Interviewer: The target is an Ig-like domain (Group 2) from Fontimonas thermophila: MSRWRLEVPTRIFDFTDAEILGLRVTPERSELFYPDTLQLQAFGWFEDGYERPVRRDVTWTSLDADLVSVATAGSEIGKVTPQGAEGLATVRATARNTEGELKADADIRVYRP

The starting nanobody, numbered sequentially along its chain, is: DVQLVESGGGVVQPGGSLRLSCVASGYTSSILLIGWYRQAPGKEREKVAHIYRSGSIKYADSAKGRFTISRDESKNTVYLQMNSLRPEDTAAYYCRAITLPPFKVYWGQGTLVTVSS

Here is the predicted structure of the unmutated complex.
């Protein structure tokens, strides 16, 4: 596949009209050692049959803000920063489609050496 | 896996009607959406209509007002009723399904529709 064109002479390029069907986050499970950070990435499964990274249409939330924060905007969106305490934290990516809300979780075990 | 088998294609005069059928078999409970694409000679394959598991429907602009997608859940069958057919509707029509989970795309072999005087 070229940057935009494929091994077959033509391909469908209407992904801006394509609805997101599902969501996943990578890495799904991680260990994080204070004070290191971790960059999460969200991927969408789309109705055009392709999976691709998603950024601006995804909302990030830390479900354990006392353990980790997550950047919600800008060039570092999805970046997880430990807050100093140890434990198991969940960070959630959320998107919406016509069927409702899509969620994907990353589980992060935080250590303080 | 999912298998999709289309039928109902044929030759019809302009202004005529055809009803296409797509029978799904296999792991059909994981189908999230199913619908129709078409590809005319020398052109890119394009969306025609989709129906979601919920019953929500999307139509391409070219299909609105003339084509109707519907579903018979008891037969695992999706229909495309095509009315007021025009020569530019001539194409191979493909049934496509997307499952989740797992995320996979399935295509039928296609059925040919020719609109010609």
């Amino acid at each position: 596949m070229s940057r935009w064109r494929l091994e077959v002479p033509t391909r469908i390029f209407d992904f801006t009209d394509a609805e997101i069907l599902g969501l996943r986050v990578t890495p799904e499970r991680s260990e994080l050692f204070y004070p290191d950070t971790l960059q999460l990435q969200a991927f969408g499964w789309f109705e055009d049959g392709y999976e691709r990274p998603v950024r601006r249409d995804v909302t990030w939330t830390s479900l354990d803000a006392d353990l980790v924060s997550v950047a919600t905007a800008g060039s570092e969106i999805g970046k997880v920063t430990p807050q100093g305490a140890e434990g198991l934290a969940t960070v959630r990516a959320t998107a919406r489609n016509t069927e409702g809300e899509l969620k994907a979780d990353a589980d992060i075990r935080v250590y303080r050496p | 896996d999912v298998q999709l088998v289309e039928s109902g294609g044929g030759v019809v005069q302009p202004g005529g009607s055809l009803r296409l059928s797509c029978v799904a078999s296999g792991y059909t409970s994981s189908i999230l959406l199913i619908g129709w694409y078409r590809q005319a000679p020398g052109k890119e394959r394009e969306k025609v209509a989709h129906i979601y598991r919920s019953g929500s429907i999307k139509y391409a602009d070219s299909a609105k007002g003339r084509f109707t997608i519907s579903r018979d859940e008891s037969k695992n069958t999706v229909y495309l009723q095509m009315n007021s057919l025009r020569p530019e509707d001539t194409a191979a029509y493909y049934c496509r399904a997307i499952t989740l989970p797992p995320f996979k795309v399935y295509w039928g072999q296609g059925t040919l529709v020719t609109v010609s005087s």

All structures and binding outcomes here are computed predictions, not measurements.

What happens in the first trial, with the binder mutations L32N, L100R and F103W?

Designer: L32, in CDR1, rests on target L21. In CDR3, L100 touches target W45, while F103 covers target W45, F46, G49 and Y50. Predicted binding is much weaker. The binder shifts, N32 and R100 find no steady partner, and W103 lies against target L21, G22 and W45. Losing hydrophobic packing probably hurts, though no single mutation can be blamed.

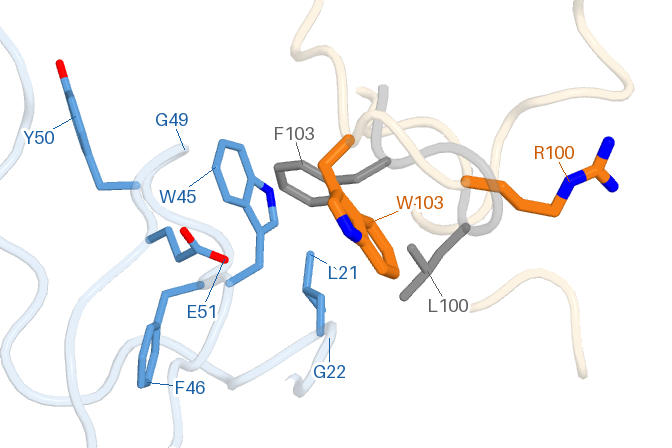
F103W and L100R near target L21, W45 and Y50, with old side chains gray, new ones orange and target residues blue. These views use one predicted model apiece and draw its polar contacts as dashes; the discussion ignores those that don't recur across predictions.

Interviewer: What about S54F, S56G and I98P?

Designer: Both CDR2 serines hydrogen-bond to target E99, and I98 in CDR3 packs against target L21 and E47. Computed binding goes down sharply. F54 holds E99 through a backbone hydrogen bond and packing, but G56 only grazes it, and P98 keeps just L21. The binder moves and its K58 loses a salt bridge to target E47, so the cost may be spread across both loops.

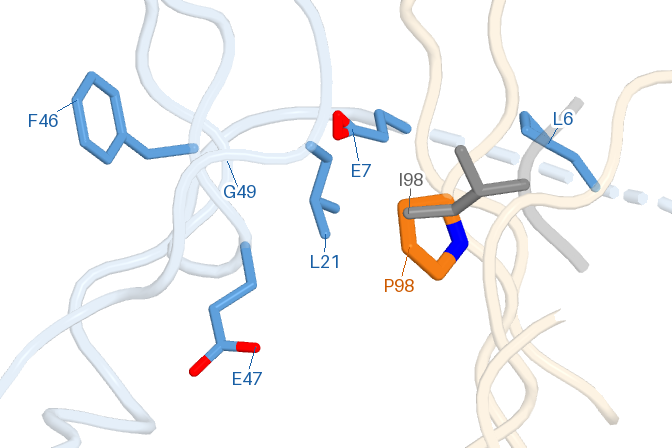
I98P beside target L21, F46 and E47.

Interviewer: And L100S alone?

Designer: That leucine lies against target W45. The variant comes out far behind in the prediction. Serine makes no lasting contact, and as the binder repositions, its F103 leaves target G49 and Y50. A small polar side chain seems unable to replace leucine against the tryptophan ring.

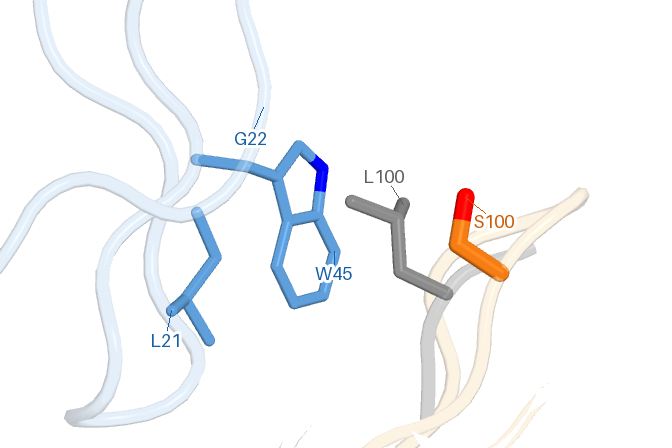
L100S with target L21, G22 and W45.

Interviewer: How do L32I, S56N and F103P fare?

Designer: Beforehand, L32 touches target L21, S56 bonds to target E99, and F103 spans the patch around target W45. Predicted affinity falls. In a shifted pose, I32 keeps L21, and N56 keeps E99 while reaching target R11, F13 and T98. But P103 retains only W45, and binder Y52 and K58 let go of target E47. Those losses may outweigh the additions.

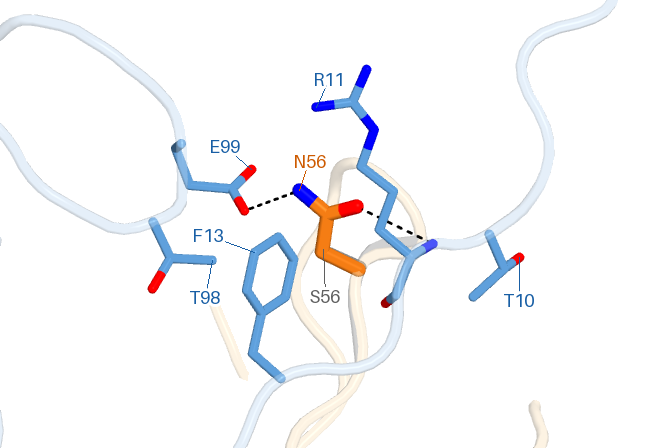
S56N near target R11, F13, T98 and E99, with the old binder overlaid on the new pose.

Interviewer: What does F103L do by itself?

Designer: It replaces the ring that meets target W45, F46, G49 and Y50, and is predicted to be highly damaging. Leucine touches only G49, the binder shifts, and its L100 comes off W45. Hydrophobicity alone is evidently not enough: the patch appears to need a broad, flat side chain of suitable size.

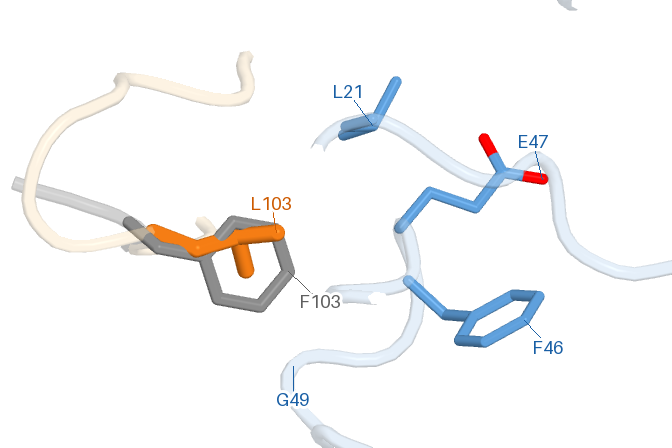
F103L near target F46, E47 and G49, with the old binder superimposed on the new pose.

Interviewer: Suppose F103L comes with Y52N and I98K?

Designer: Besides the F103 patch, that affects Y52 in CDR2, which hydrogen-bonds to target E19 and E47 and touches E99, and I98, which sits on target L21 and E47. Predicted binding is far weaker. No reliable pose emerges, so contacts cannot explain it, although F103L is already costly alone.

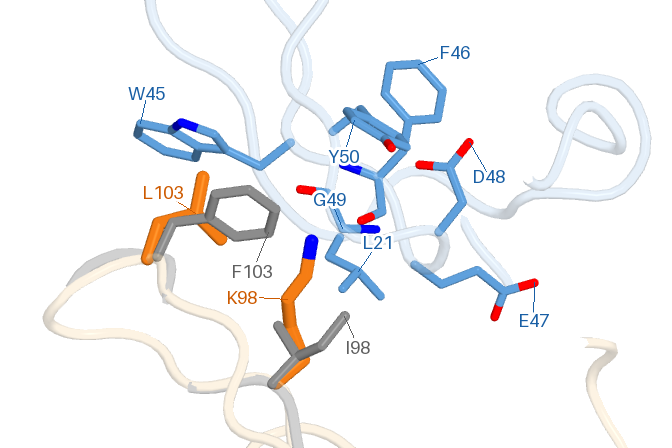
F103L and I98K near target L21, W45 and E47, with the variant laid onto the earlier design's pose.

Interviewer: What comes of S56M, I98V and L100I?

Designer: The original residues meet the target at E99, at L21 and E47, and at W45, respectively. Computed binding goes down. M56 packs against target T98 and E99 without the hydrogen bond, V98 reaches only L21, and I100 stays on W45. The pose changes, and binder K58 parts from target E47. Poorer engagement of the two glutamates is a plausible cause.

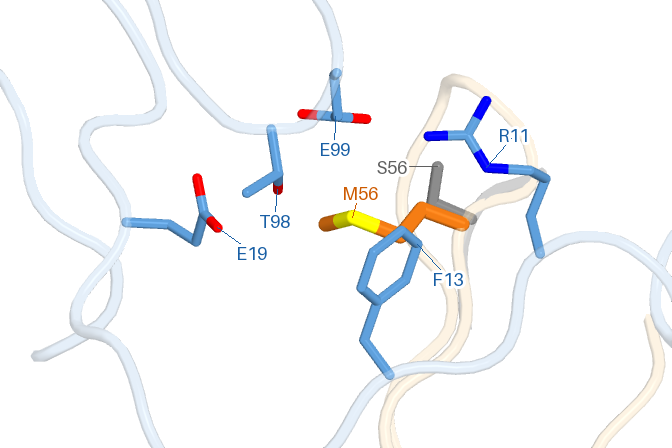
S56M near target T98 and E99, with the old binder overlaid on the new pose.

Interviewer: And the combination of L32K, L33I and F103P?

Designer: Both CDR1 leucines lean on target L21, and F103 covers the W45 patch. Predicted affinity falls steeply. The complex has no dependable arrangement, so I can only suspect that adding a charge near L21 and removing the ring disturb the packing.

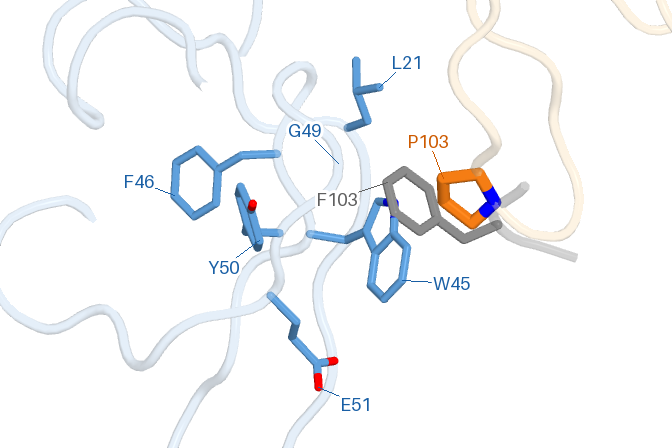
F103P with target W45, F46, G49 and Y50.

Interviewer: What happens with V105W?

Designer: This CDR3 valine touches target G49. The mutation is predicted to be very damaging, and the starting nanobody remains the best design so far. Tryptophan may be too bulky here, but without a trustworthy pose that is conjecture.

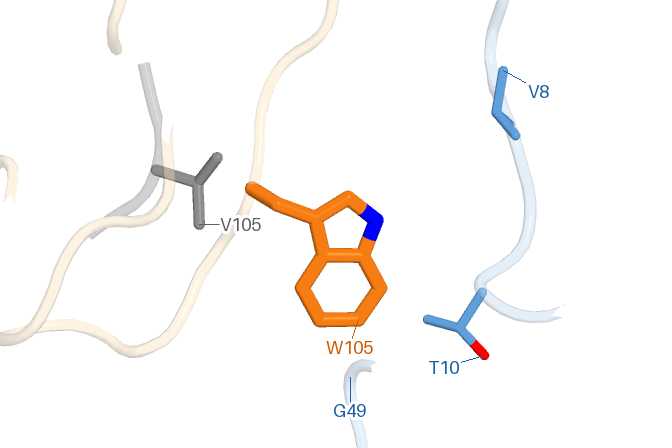
V105W with target V8, T10 and G49.

Interviewer: How about L32V, Y52F and S54Q?

Designer: L32 contacts target L21, Y52 hydrogen-bonds to target E19 and E47, and S54 bonds to target E99. Predicted binding is stronger, and all three mutations carry forward. V32 keeps L21. F52, lacking the hydroxyl, packs against target E19, L21, T98 and E99, while Q54 lies against E99 with a backbone hydrogen bond. Binder K58 loses its salt bridge to target E47, so the added packing may more than compensate, though this trial cannot divide the credit.

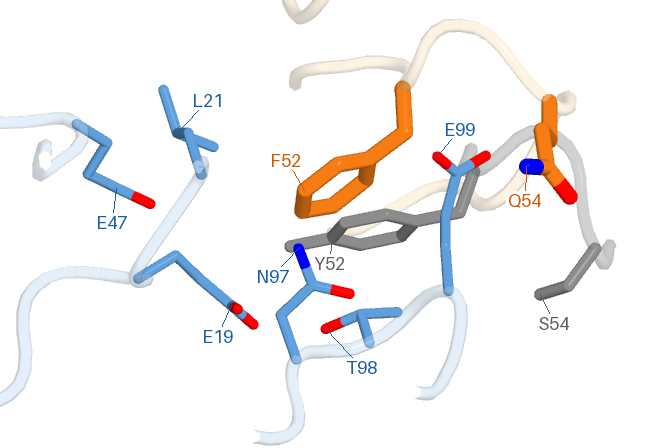
Y52F and S54Q among target E19, L21, T98 and E99.

Interviewer: On that design, what does F52L do?

Designer: The ring it replaces touches target E19, L21, T98 and E99. The variant comes out ahead in the prediction and becomes the best design so far. Leucine keeps E19 and E99, and the binder shifts: its H50 gains a hydrogen bond to target E47, while its K58 loses the salt bridge to target E19. The smaller side chain may let CDR2 settle more comfortably.

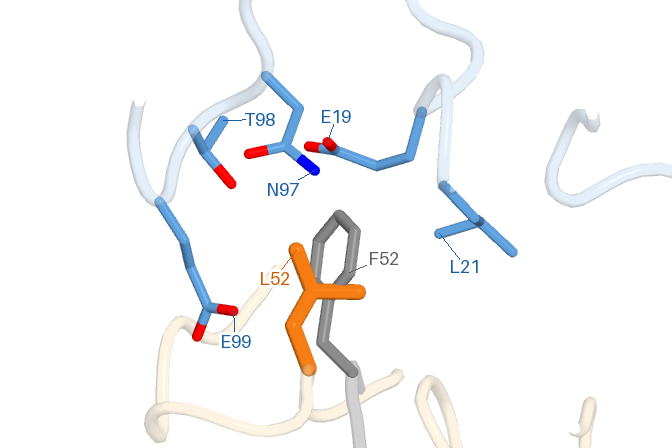
F52L beside target E19, L21 and E99.

Interviewer: What about F103Y?

Designer: F103 still covers target W45, F46, G49 and Y50. Computed binding is about the same, so the mutation is predicted to be tolerated, but it is not kept. Tyrosine preserves the packing and adds hydrogen bonds to the target backbone at F46, G49 and Y50. Those may merely repay the cost of taking its hydroxyl out of water.

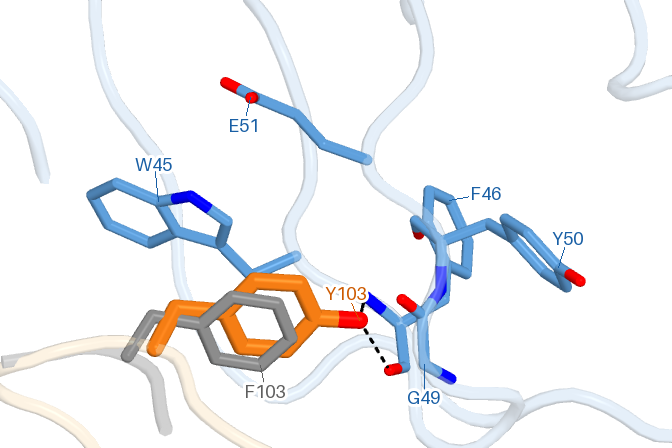
F103Y against target W45, F46, G49 and Y50.

Interviewer: And Q54S, restoring the starting residue?

Designer: Q54 packs against target E99 and makes a backbone hydrogen bond to it. Predicted affinity falls a long way. Serine still touches and bonds to E99, but binder G55 and S56 lose their backbone hydrogen bonds to it, and L52 leaves target E19. In this setting, glutamine appears to keep the surrounding loop in position.

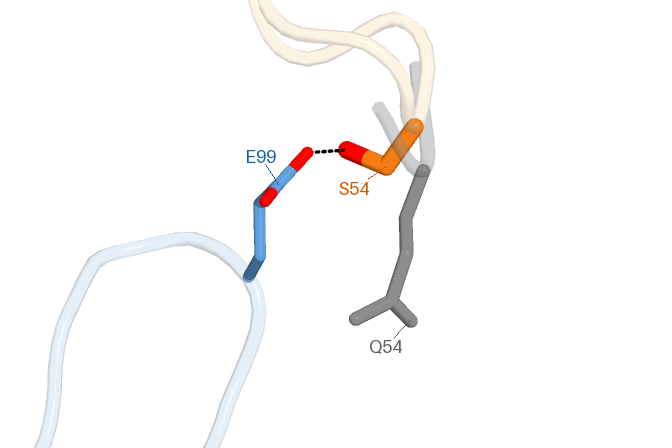
Q54S next to target E99.

Interviewer: What if Q54S is joined by R53S and S56T?

Designer: R53, also in CDR2, only brushes target E99, whereas Q54 and S56 both pack and hydrogen-bond there. This comes out well behind in the prediction. S54 holds E99, but S53 has no steady contact and T56 scarcely reaches it. Binder V32, H50 and L52 also lose target L21, E47 and E19, respectively. Q54S could account for much of the drop, leaving the other mutations' effects uncertain.

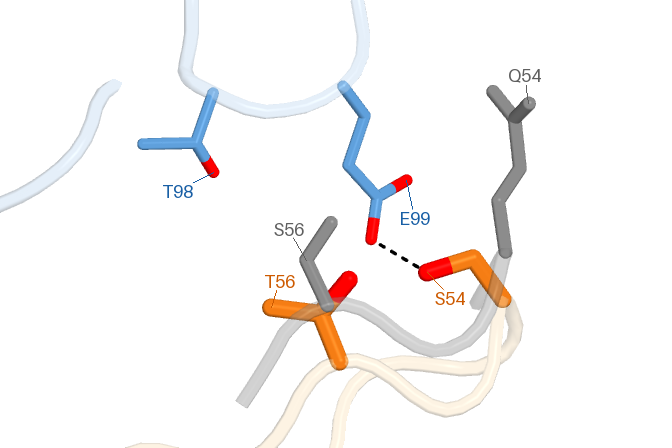
Q54S and S56T near target T98 and E99.

Interviewer: How do R53Y, S56N and I98W turn out?

Designer: R53 lies at the fringe of target E99, S56 grips it, and I98 rests on target L21 and E47. Computed binding goes down heavily. Crowding by tryptophan is conceivable, but there is no credible pose to support an explanation.

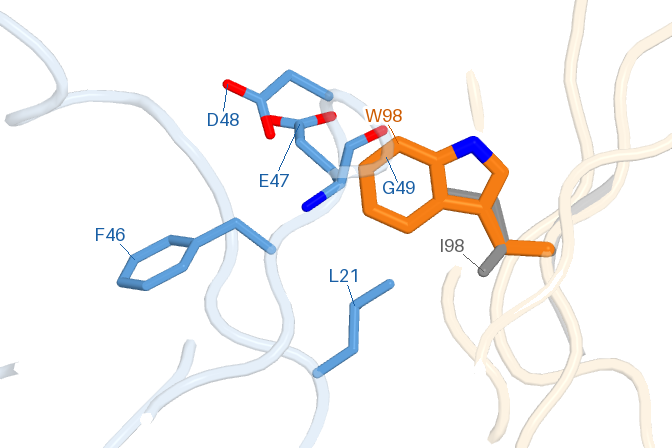
I98W near target L21, F46 and E47, with the variant placed on the earlier design's pose.

Interviewer: And L33I, Q54S and P101I?

Designer: L33 now touches target L21 and E47, Q54 holds target E99, and P101 in CDR3 has no regular partner. Predicted binding is much weaker. I33 keeps only L21, and I101 stays unengaged. S54 still bonds to E99, yet binder L52, G55 and S56 lose the same contacts as with Q54S alone, suggesting that mutation matters here too.

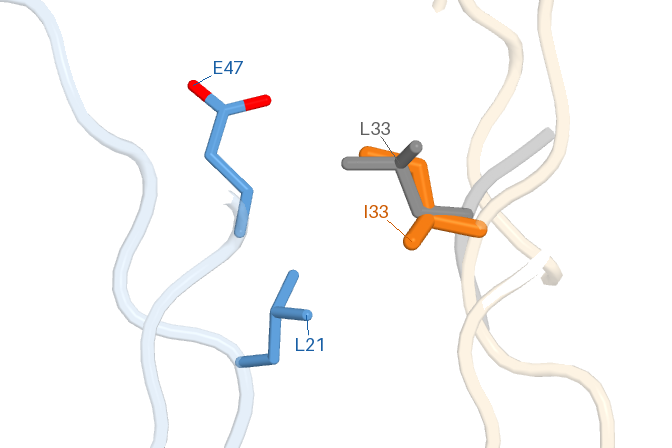
L33I beside target L21 and E47.

Interviewer: Which design is best overall?

Designer: The one carrying L32V, Y52L and S54Q relative to the start. Its predicted binding is stronger, and its modelled interface is moderately confident.

Its sequence is: DVQLVESGGGVVQPGGSLRLSCVASGYTSSIVLIGWYRQAPGKEREKVAHILRQGSIKYADSAKGRFTISRDESKNTVYLQMNSLRPEDTAAYYCRAITLPPFKVYWGQGTLVTVSS

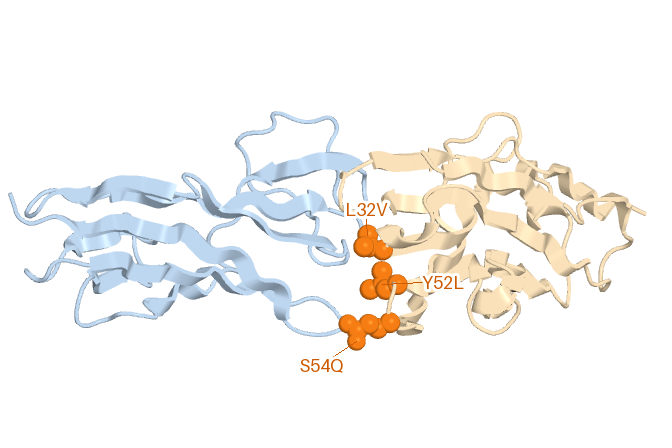
The whole final complex, with the target pale blue, the binder pale orange and side chains differing from the start as orange spheres.

Interviewer: What does this target want from a binder?

Designer: The predictions favor hydrophobic cover for target L21 and the W45 patch, with polar contacts to the nearby glutamates. On the binder, that means aliphatic residues at 32, 33 and 98 around L21, leucine at 100 against W45, and phenylalanine or tyrosine at 103. At target E99, they favor binder Q54 with G55 and S56 supplying backbone hydrogen bonds, and leucine at 52 packing against both E19 and E99. Target E47 is met by binder H50, R96 and a salt bridge from framework K47, though mutations never test those positions.

The clearest things to avoid are serine at binder position 100, leucine at 103, tryptophan at 105, and a return to serine at 54 in the final design. Extra hydrogen bonds alone do not guarantee a predicted gain; what seems to count is a side chain that lets its neighbors stay well seated.